Antibody Fv design against an Ixodes COMM domain-containing protein

The starting design is an antibody Fv that sits on a mostly helical patch of a putative COMM domain-containing protein from Ixodes. The target sequence may be just one domain of that protein. All structures and effects on binding here come from prediction, and none has been measured.

Target: MEARSARILGGRPLEPVLADMRVLNKLSDDQFAELTDLALRFLVSKDWAALAEAVDAFAARHGANAALLRPCSKSLVLLAAEALRQNLGSAQVRRDLGSLSLDAAKAATLAERWAAAYSSRGARPNQLLDAQWKFGLTVASSEHELKSSFVQLKLCIEDRSAGDAPRDVHVEMSLPQFYSLCHEMEQAKRTLQSLHGS

Starting design: VH: EVQLVESGGGLVQPGGSLRLSCAASGFFLRRYNMHWVRQAPGKGLEWVAYIISYSDDAYYADSVKGRFTISADTSKNTAYLQMNSLRAEDTAVYYCARGLGPYYYFLTGMAYWGQGTLVTVSS VL: DIQMTQSPSSLSASVGDRVTITCRASQSIDNDLAWYQQKPGKAPKLLIYSASSLQSGVPSRFSGSRSGTDFTLTISSLQPEDFATYYCQQSDLFGPPTFGQGTKVEIK

Co-folded model of the target and the binder:
């Protein structure tokens, strides 16, 4: 009952996650740490095929059943991704994992490794801080040039590769390109709202 | 009313192929682990393979790895065992079986079994 | 692979006798052990799961227990319908599921 309210679960079904936690508890603490570090490498890419290959190698090294560990590794990645999406603190991650029946030592390990990976800049996307734009019109009458319109867009981002300092990105695009960008952003917004509504 | 019905057994020559089916009723296949277990004439039980139906992850006995493929079609509520490169030592009654409860696949036994289907590999 | 050593390979007993069958695992498998009954020409029937839990519909004269890596199936008062072969089976994270070689129980 408490497990159903775990924030790190998001909208995913509880029962498969509980089953995965029981399998993970069968690993030694050192094996769990190794699997966790391996799985967290896929936090951003979510390349499930590459993850499965890495898990197969892990299972072979430890004489473990890869078929049981593959869904577990995917669960680790998805739980970590939900923690990132909600910007959960390490203490909350640890509490949620405990409510999902992960052993206390393993929950502490995952929360610690999660915190380290989250701060490593490759796991957290650049954040848009501000956007400004203006329209312009290019007019050239002496050479029979056609009028063209453009948008200058200034994006202020928190750049993880530059030590989190704000950085301005300047983009000039045609009006059709600008409308296409707006359409893509609206589609992304609807997709994100659908995931949160689940 | 859980029921499992195997089909597809028969006589096949060495090197041949055969596909076994396990039609399930009374439960949703997707929620359970499904197993194949075989028994050679006059011998004990030998586990062959299982599939975790909700993730499609499969595991095989060393004796069949690379030759046999277990799969599940949740739209037909049916599990399959594709057997390739068959050998005389693959001759057995093949049972399909379901795990005891949903999502508890390493803590449970095989609670429900089909009637078995005979596979004979002989020249 | 985890080996399950089952003993005895066969036994004879009378109706009403207490019967004990033992399986030893080659390494720790926690409580991840099941017991099955199989009659000639029939599929196995699950008796005990998780070492000691009685499957629904199985008579209470059947019980299972564990001491370390040693597992025991007990029939407290043997009945004529208990003539069968009995198998233990482990299902652990570290290796494929494996069965014991079986114990044939014959009624005198």
């Amino acid at each position: 009952m408490e497990a159903r309210s775990a924030r790190i679960l998001g909208g995913r079904p509880l029962e498969p996650v509980l089953a995965d936690m029981r399998v993970l508890n069968k690993l030694s603490d050192d094996q769990f740490a190794e699997l966790t570090d391996l799985a967290l490498r896929f936090l951003v890419s979510k390349d499930w095929a590459a993850l499965a290959e890495a898990v197969d190698a892990f299972a072979a090294r430890h004489g473990a059943n890869a078929a049981l560990l593959r869904p577990c590794s995917k669960s680790l990645v998805l739980l970590a991704a939900e923690a990132l999406r909600q910007n959960l603190g390490s203490a909350q991650v640890r509490r949620d994992l405990g409510s999902l029946s992960l052993d206390a030592a393993k929950a502490a390990t995952l929360a610690e490794r999660w915190a380290a990976a989250y701060s490593s800049r490759g796991a957290r996307p650049n954040q848009l801080l501000d956007a400004q734009w203006k329209f312009g019109l290019t007019v050239a009458s002496s050479e029979h040039e056609l009028k063209s319109s453009f948008v200058q867009l200034k994006l202020c981002i928190e750049d993880r590769s530059a030590g989190d300092a704000p950085r301005d990105v300047h983009v000039e695009m045609s009006l059709p390109q600008f409308y296409s960008l707006c359409h893509e952003m609206e589609q992304a917004k609807r997709t994100l709202q659908s995931l949160h509504g689940s | 009313e859980v029921q499992l019905v195997e089909s597809g057994g028969g006589l096949v020559q060495p090197g041949g192929s055969l596909r076994l089916s396990c039609a399930a009723s009374g439960f949703f296949l997707r929620r359970y682990n499904m197993h194949w277990v075989r028994q050679a004439p006059g011998k004990g039980l030998e586990w062959v393979a299982y599939i975790i139906s909700y993730s499609d992850d499969a595991y095989y006995a060393d004796s069949v790895k690379g030759r046999f493929t277990i799969s599940a079609d949740t739209s037909k509520n049916t599990a399959y065992l594709q057997m390739n490169s068959l050998r005389a030592e693959d001759t057995a009654v093949y049972y399909c079986a379901r795990g005891l409860g949903p999502y508890y696949y390493f803590l449970t036994g095989m609670a429900y079994w089909g009637q078995g289907t005979l596979v004979t590999v002989s020249s | 692979d985890i080996q399950m050593t089952q003993s005895p390979s066969s036994l004879s007993a009378s109706v009403g006798d207490r019967v004990t069958i033992t399986c030893r695992a080659s390494q720790s498998i926690d409580n991840d052990l099941a017991w099955y009954q199989q009659k000639p020409g029939k599929a196995p029937k699950l008796l005990i799961y998780s070492a000691s839990s009685l499957q629904s519909g199985v008579p209470s004269r059947f019980s299972g227990s564990r001491s370390g890596t040693d597992f025991t199936l007990t029939i407290s008062s043997l009945q004529p319908e208990d003539f069968a072969t009995y198998y233990c089976q482990q299902s652990d994270l570290f290796g494929p599921p494996t069965f014991g070689q079986g114990t044939k129980v014959e009624i005198k």

Numbering is sequential along each chain. Binder residues are marked HC (heavy chain) or LC (light chain), and unmarked residues belong to the target.

CDR-H3 lies across a target helix, with HC Tyr103 against Glu15 and Pro16 and HC Tyr104 against Arg22. HC Tyr105, HC Phe106 and LC Leu93 gather around the hydrophobic side chains of Val23 and Leu68. Asn65 hydrogen-bonds to HC Tyr50 and, backbone to backbone, to LC Leu93. Salt bridges link HC Asp57 to Arg70, and LC Asp30 and LC Asp32 to Lys26.

Trial 1. HC Y54Q, S55L and Y104D make predicted binding much weaker than in the starting design. HC Tyr54 and HC Ser55 originally graze Pro71, and HC Tyr104 rests against Arg22. An aspartate could in principle pair with that arginine, but the variant cannot be placed reliably, so its contacts are unknown.

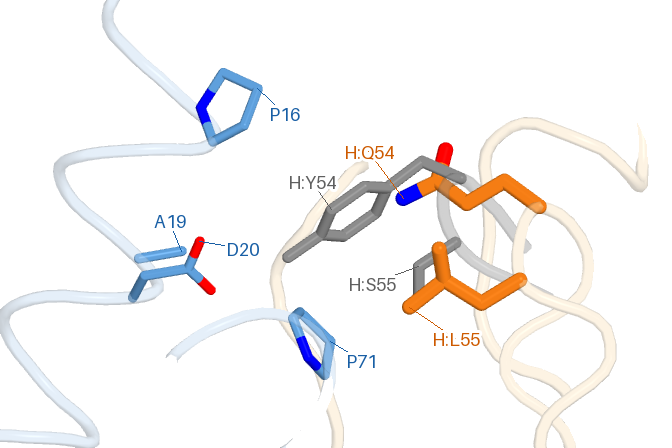
HC S55L and Y54Q near target Pro16, Asp20 and Pro71, with old side chains in gray, new ones in orange and target residues in blue. In every panel, a dashed line is a polar contact in that particular model; only those that persist from model to model count as bonds in the text.

Trial 2. With HC Y54G, Y104F and L107K plus LC F94L, predicted binding is much weaker. No dependable pose emerges. HC Leu107 lies at the edge of Arg22, where a lysine might be repelled, and shrinking LC Phe94 could cost contact with Gln31 and Ala64. The starting design stays.

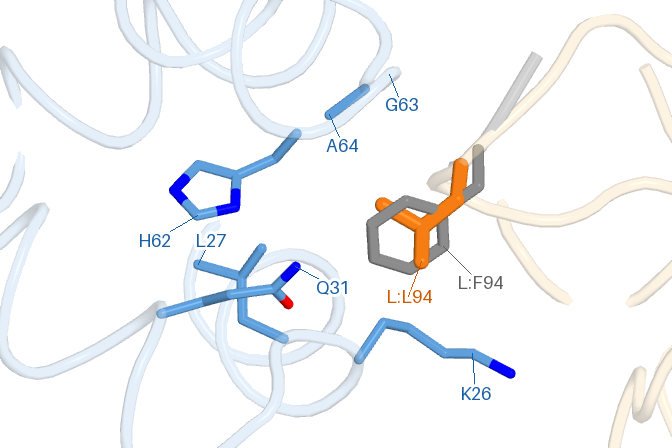
LC F94L beside target Leu27, Gln31 and Ala64.

Trial 3. HC Y104E and Y105V give stronger predicted binding. HC Glu104 forms a salt bridge with Arg22, which the tyrosine only leaned on. HC Val105 keeps the contacts with Val23 and Leu68 using a smaller side chain. The charge pairing is a plausible contributor, although neither mutation is tested alone. This becomes the running best.

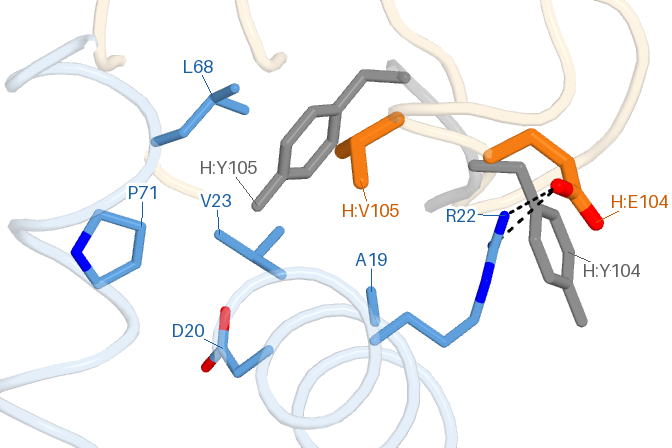
HC Y105V and Y104E with target Arg22, Val23 and Leu68.

Trial 4. After HC D57E, A58Y and F106L, predicted binding is stronger again. The longer HC Glu57 retains Ala67 and the Arg70 salt bridge, and also reaches Pro71. HC Tyr58 only skims Ala67, as the alanine did. HC Leu106 holds Val23 and Lys26 but lets go of Leu68. Contact also lapses between HC Ile52 and Leu68, HC Val105 and Val23, and LC Phe94 and Leu27. The glutamate's extra reach may help offset these losses. All three mutations carry forward.

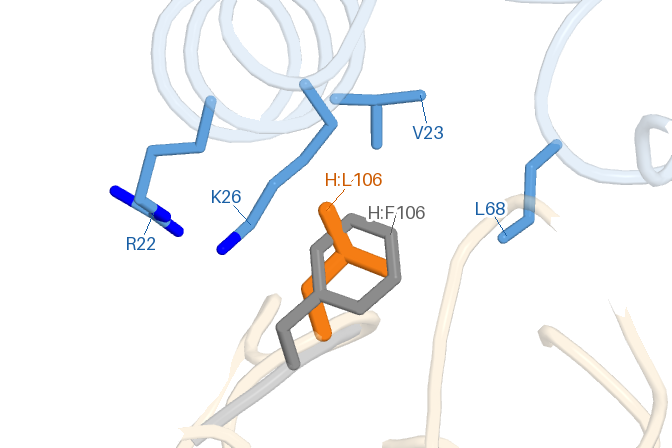
HC F106L among target Val23, Lys26 and Leu68.

Trial 5. HC Y50V, Y59K and L106F leave predicted binding much weaker than in the running best. The variant has no settled position on the target. Valine cannot make the hydrogen bond from HC Tyr50 to Asn65, and lysine removes the HC Tyr59 ring that lies against the same residue. Since HC Phe106 was accommodated earlier, the tyrosine losses are the likelier cause.

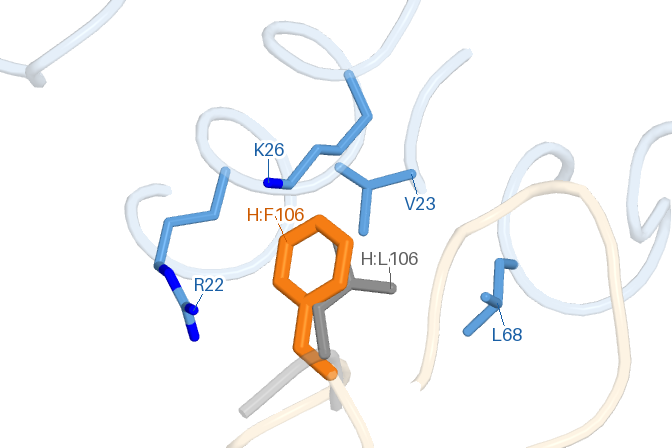
HC L106F next to target Val23, Lys26 and Leu68.

Trial 6. For HC S55D with LC F94Y, predicted binding is weaker. The new hydroxyl of LC Tyr94 hydrogen-bonds to Gln31 while the ring stays on Ala64. HC Asp55 keeps the serine's contact with Pro71 but brings a negative charge close to Asp20, and HC Tyr103 loses a backbone hydrogen bond to Arg22. These costs may outweigh the new bond in this setting. The running best is unchanged.

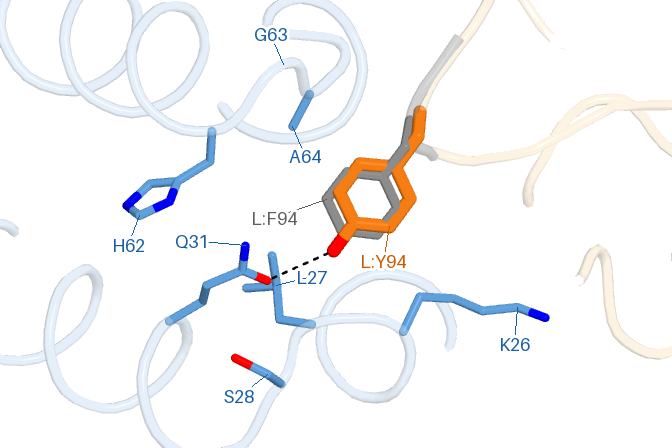
LC F94Y facing target Gln31 and Ala64.

Trial 7. HC S55M and Y58K, together with LC G95T, make predicted binding far weaker. The old residues lie by Pro71, Ala67 and Gly63 respectively, the latter two only loosely. Crowding or a change in loop shape is possible, but the pose is too uncertain to tell.

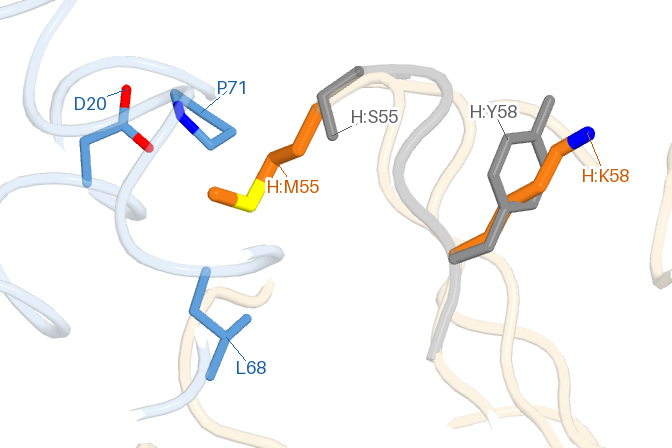
HC S55M and Y58K, overlaid on the earlier design's pose, near target Asp20, Leu68 and Pro71.

Trial 8. HC I52V and S55I also yield much weaker predicted binding. Valine shortens a side chain that only just reaches Ala67 and Leu68, while isoleucine puts branched bulk beside Pro71. Either could unsettle CDR-H2, though there is no trustworthy pose to confirm it.

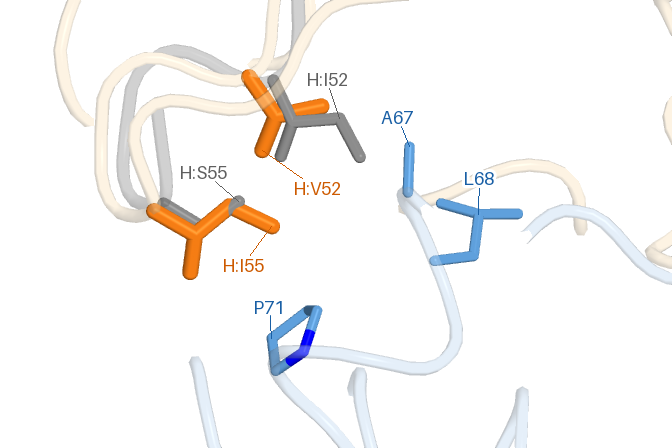
HC S55I and I52V near target Ala67, Leu68 and Pro71.

Trial 9. With HC F28T, S53P and S55D plus LC F94Y, predicted binding is stronger. The contact changes repeat those of trial 6: LC Tyr94 bonds to Gln31, HC Asp55 sits near Asp20, and HC Tyr103 loses its backbone bond to Arg22. The difference therefore comes from adding HC F28T and S53P, although neither position touches the target steadily before or after. Proline restricts the backbone and may hold CDR-H2 in a useful shape, but the two are not tested separately. All four mutations join the running best.

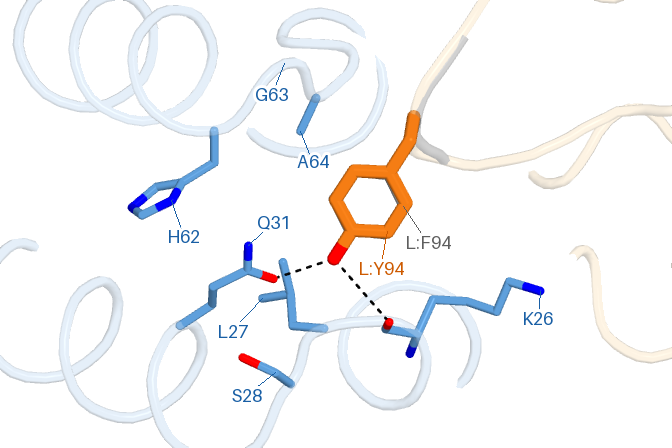
LC F94Y with target Leu27, Gln31 and Ala64.

Trial 10. HC Y103R and LC G95D result in much weaker predicted binding. HC Arg103 keeps the contact with Pro16, hydrogen-bonds to its backbone and forms a salt bridge with Asp20. HC Pro102 picks up Glu15, which the tyrosine had covered, and HC Asp55 no longer sits close to Asp20. These favorable-looking changes do not explain the result. LC Asp95 lacks the glycine's faint contact with Gly63, and CDR-L3 may need glycine's backbone freedom.

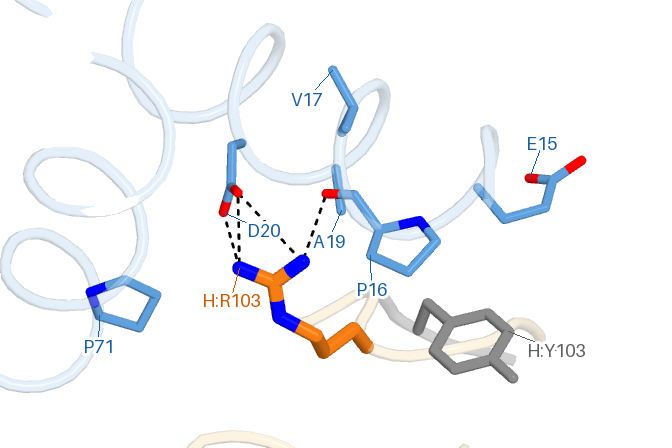
HC Y103R near target Glu15, Pro16 and Asp20.

Trial 11. Under LC I29Q and D30W, predicted binding is much weaker. LC Trp30 lies against Lys26 but cannot replace the aspartate's salt bridge. LC Gln29 loses a marginal contact with the same lysine, and LC Leu93 comes off Ala64. The result suggests that Lys26 is better served by charge than by an aromatic surface.

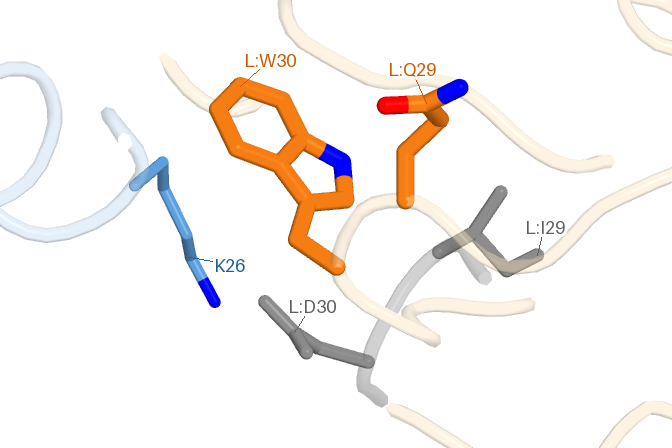
LC D30W and I29Q beside target Lys26.

Trial 12. HC I52N and L106Y with LC D32Y and L93M give far weaker predicted binding. LC Tyr32 trades a salt bridge to Lys26 for simple contact. HC Tyr106 gains a hydrogen bond to Asn65 and touches Leu68, but leaves Val23 and Lys26. LC Met93 keeps the backbone bond to Asn65 and picks up Val23 while giving up Ala64 and Leu68. HC Asn52 has no steady contact. Both the lost charge pair and the rearranged hydrophobic center could contribute.

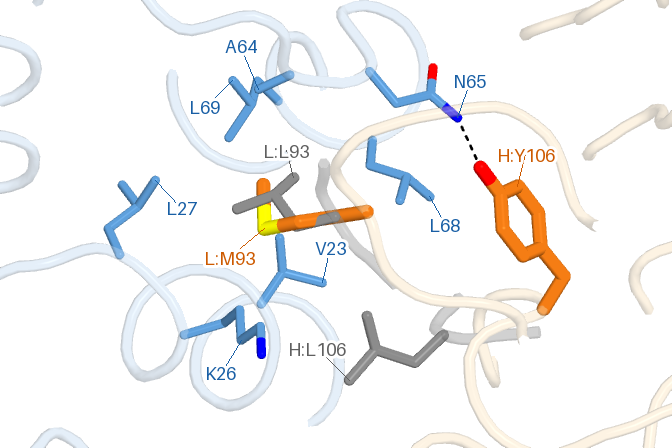
LC L93M and HC L106Y around target Val23, Lys26, Asn65 and Leu68.

Trial 13. With HC D55I, HC Y58F and LC I29L, predicted binding is much weaker. The latter two are conservative changes at the fringes of Ala67 and Lys26. Isoleucine removes the like charge near Asp20, yet the variant cannot be positioned with any certainty. As in trial 8, a bulky hydrophobic residue beside Pro71 is a suspect.

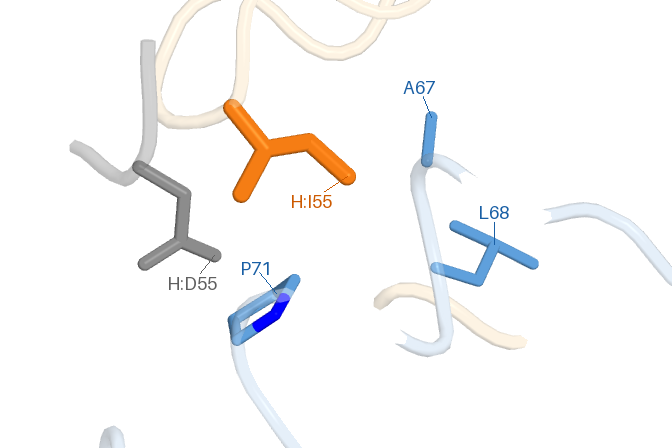
HC D55I near target Ala67, Leu68 and Pro71.

Trial 14. HC Y59L and LC G95Y produce weaker predicted binding. HC Leu59 only brushes Asn65, where the tyrosine lay firmly against it. Despite its size, LC Tyr95 finds no lasting contact. Reduced cover over Asn65 or the loss of the glycine could account for this.

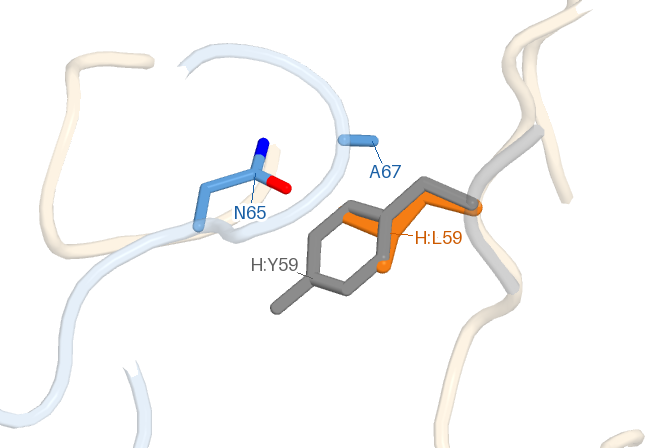
HC Y59L beside target Asn65 and Ala67.

Trial 15. After HC Y50T, D55Y and E57L, predicted binding is far weaker. No reliable pose remains. Threonine is probably too short to reach Asn65, leucine cannot form the salt bridge with Arg70, and tyrosine again adds bulk by Pro71.

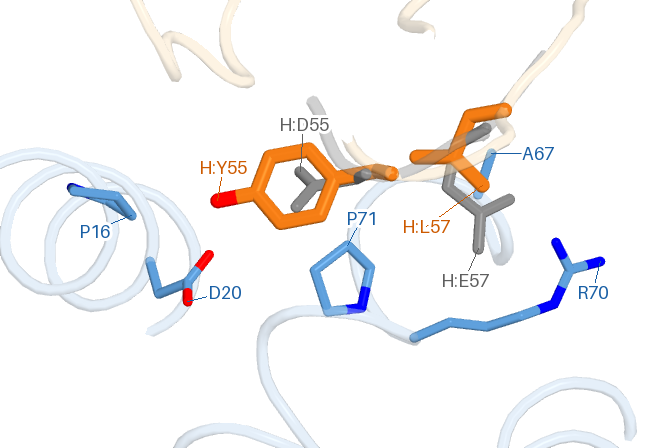
HC E57L and D55Y near target Asp20, Arg70 and Pro71.

Trial 16. HC Y50K, D55G and Y103R with LC L93I make predicted binding much weaker. The mutations replace a hydrogen-bond partner of Asn65, side chains lying on Pro71 and Pro16, and the leucine nestled among Leu27, Leu68 and Leu69. With the pose unresolved, no single cause can be picked out.

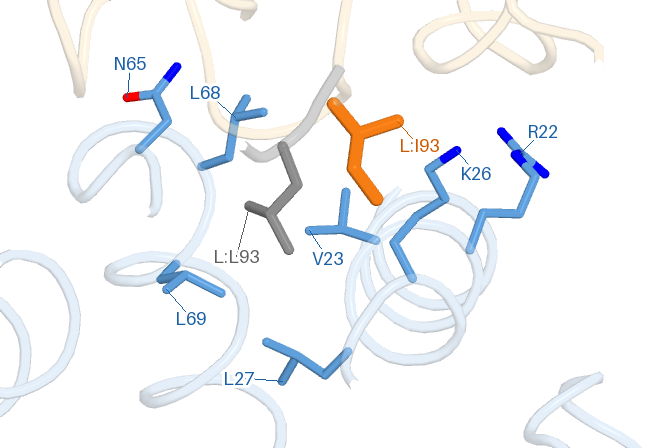
LC L93I, overlaid on the earlier design's pose, among target Leu27, Asn65, Leu68 and Leu69.

The best design overall comes from trial 9, and its predicted binding is much stronger than the starting design's. It carries HC F28T, S53P, S55D, D57E, A58Y, Y104E, Y105V and F106L, plus LC F94Y.

Final design: VH: EVQLVESGGGLVQPGGSLRLSCAASGFTLRRYNMHWVRQAPGKGLEWVAYIIPYDDEYYYADSVKGRFTISADTSKNTAYLQMNSLRAEDTAVYYCARGLGPYEVLLTGMAYWGQGTLVTVSS VL: DIQMTQSPSSLSASVGDRVTITCRASQSIDNDLAWYQQKPGKAPKLLIYSASSLQSGVPSRFSGSRSGTDFTLTISSLQPEDFATYYCQQSDLYGPPTFGQGTKVEIK

Its interface is modelled with confidence. HC Tyr54 rests on Pro16, HC Leu106 is back in contact with Leu68, and LC Asp92 also pairs with Lys26. The salt bridge from HC Glu104 to Arg22 is not among the final contacts.

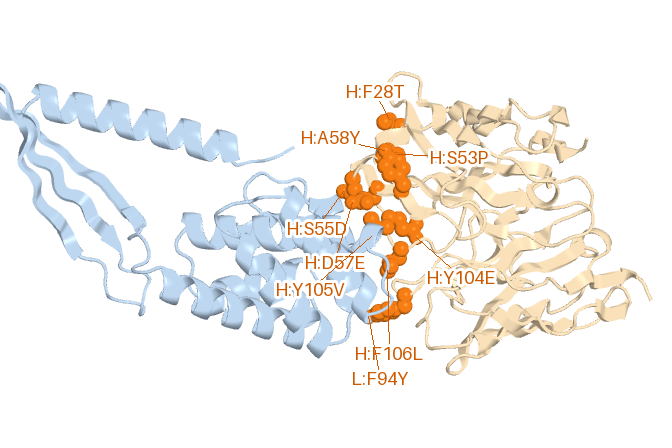
The whole final complex, with the target in pale blue, the binder in pale orange and side chains that differ from the start as orange spheres.

The predictions favor a center of moderately sized aliphatic side chains, with HC Val105, HC Leu106 and LC Leu93 together covering Val23, Leu27, Leu68 and Leu69. Around it, they favor acids facing the target's basic residues: LC Asp30, LC Asp32 and LC Asp92 at Lys26, and HC Glu57 at Arg70. Tyrosines suit the amide side chains, with HC Tyr50 and HC Tyr59 at Asn65 and LC Tyr94 at Gln31, while HC Tyr103 covers Glu15 and Pro16.

The predictions disfavor swapping the acids at Lys26 for aromatics, placing large hydrophobic residues at HC position 55, and replacing HC Tyr50, HC Tyr59, HC Tyr103 or LC Gly95. Each of these warnings rests on combined mutations. Extra salt bridges or hydrogen bonds do not guarantee stronger predicted binding, and loop residues that make no steady contact with the target can reverse an outcome.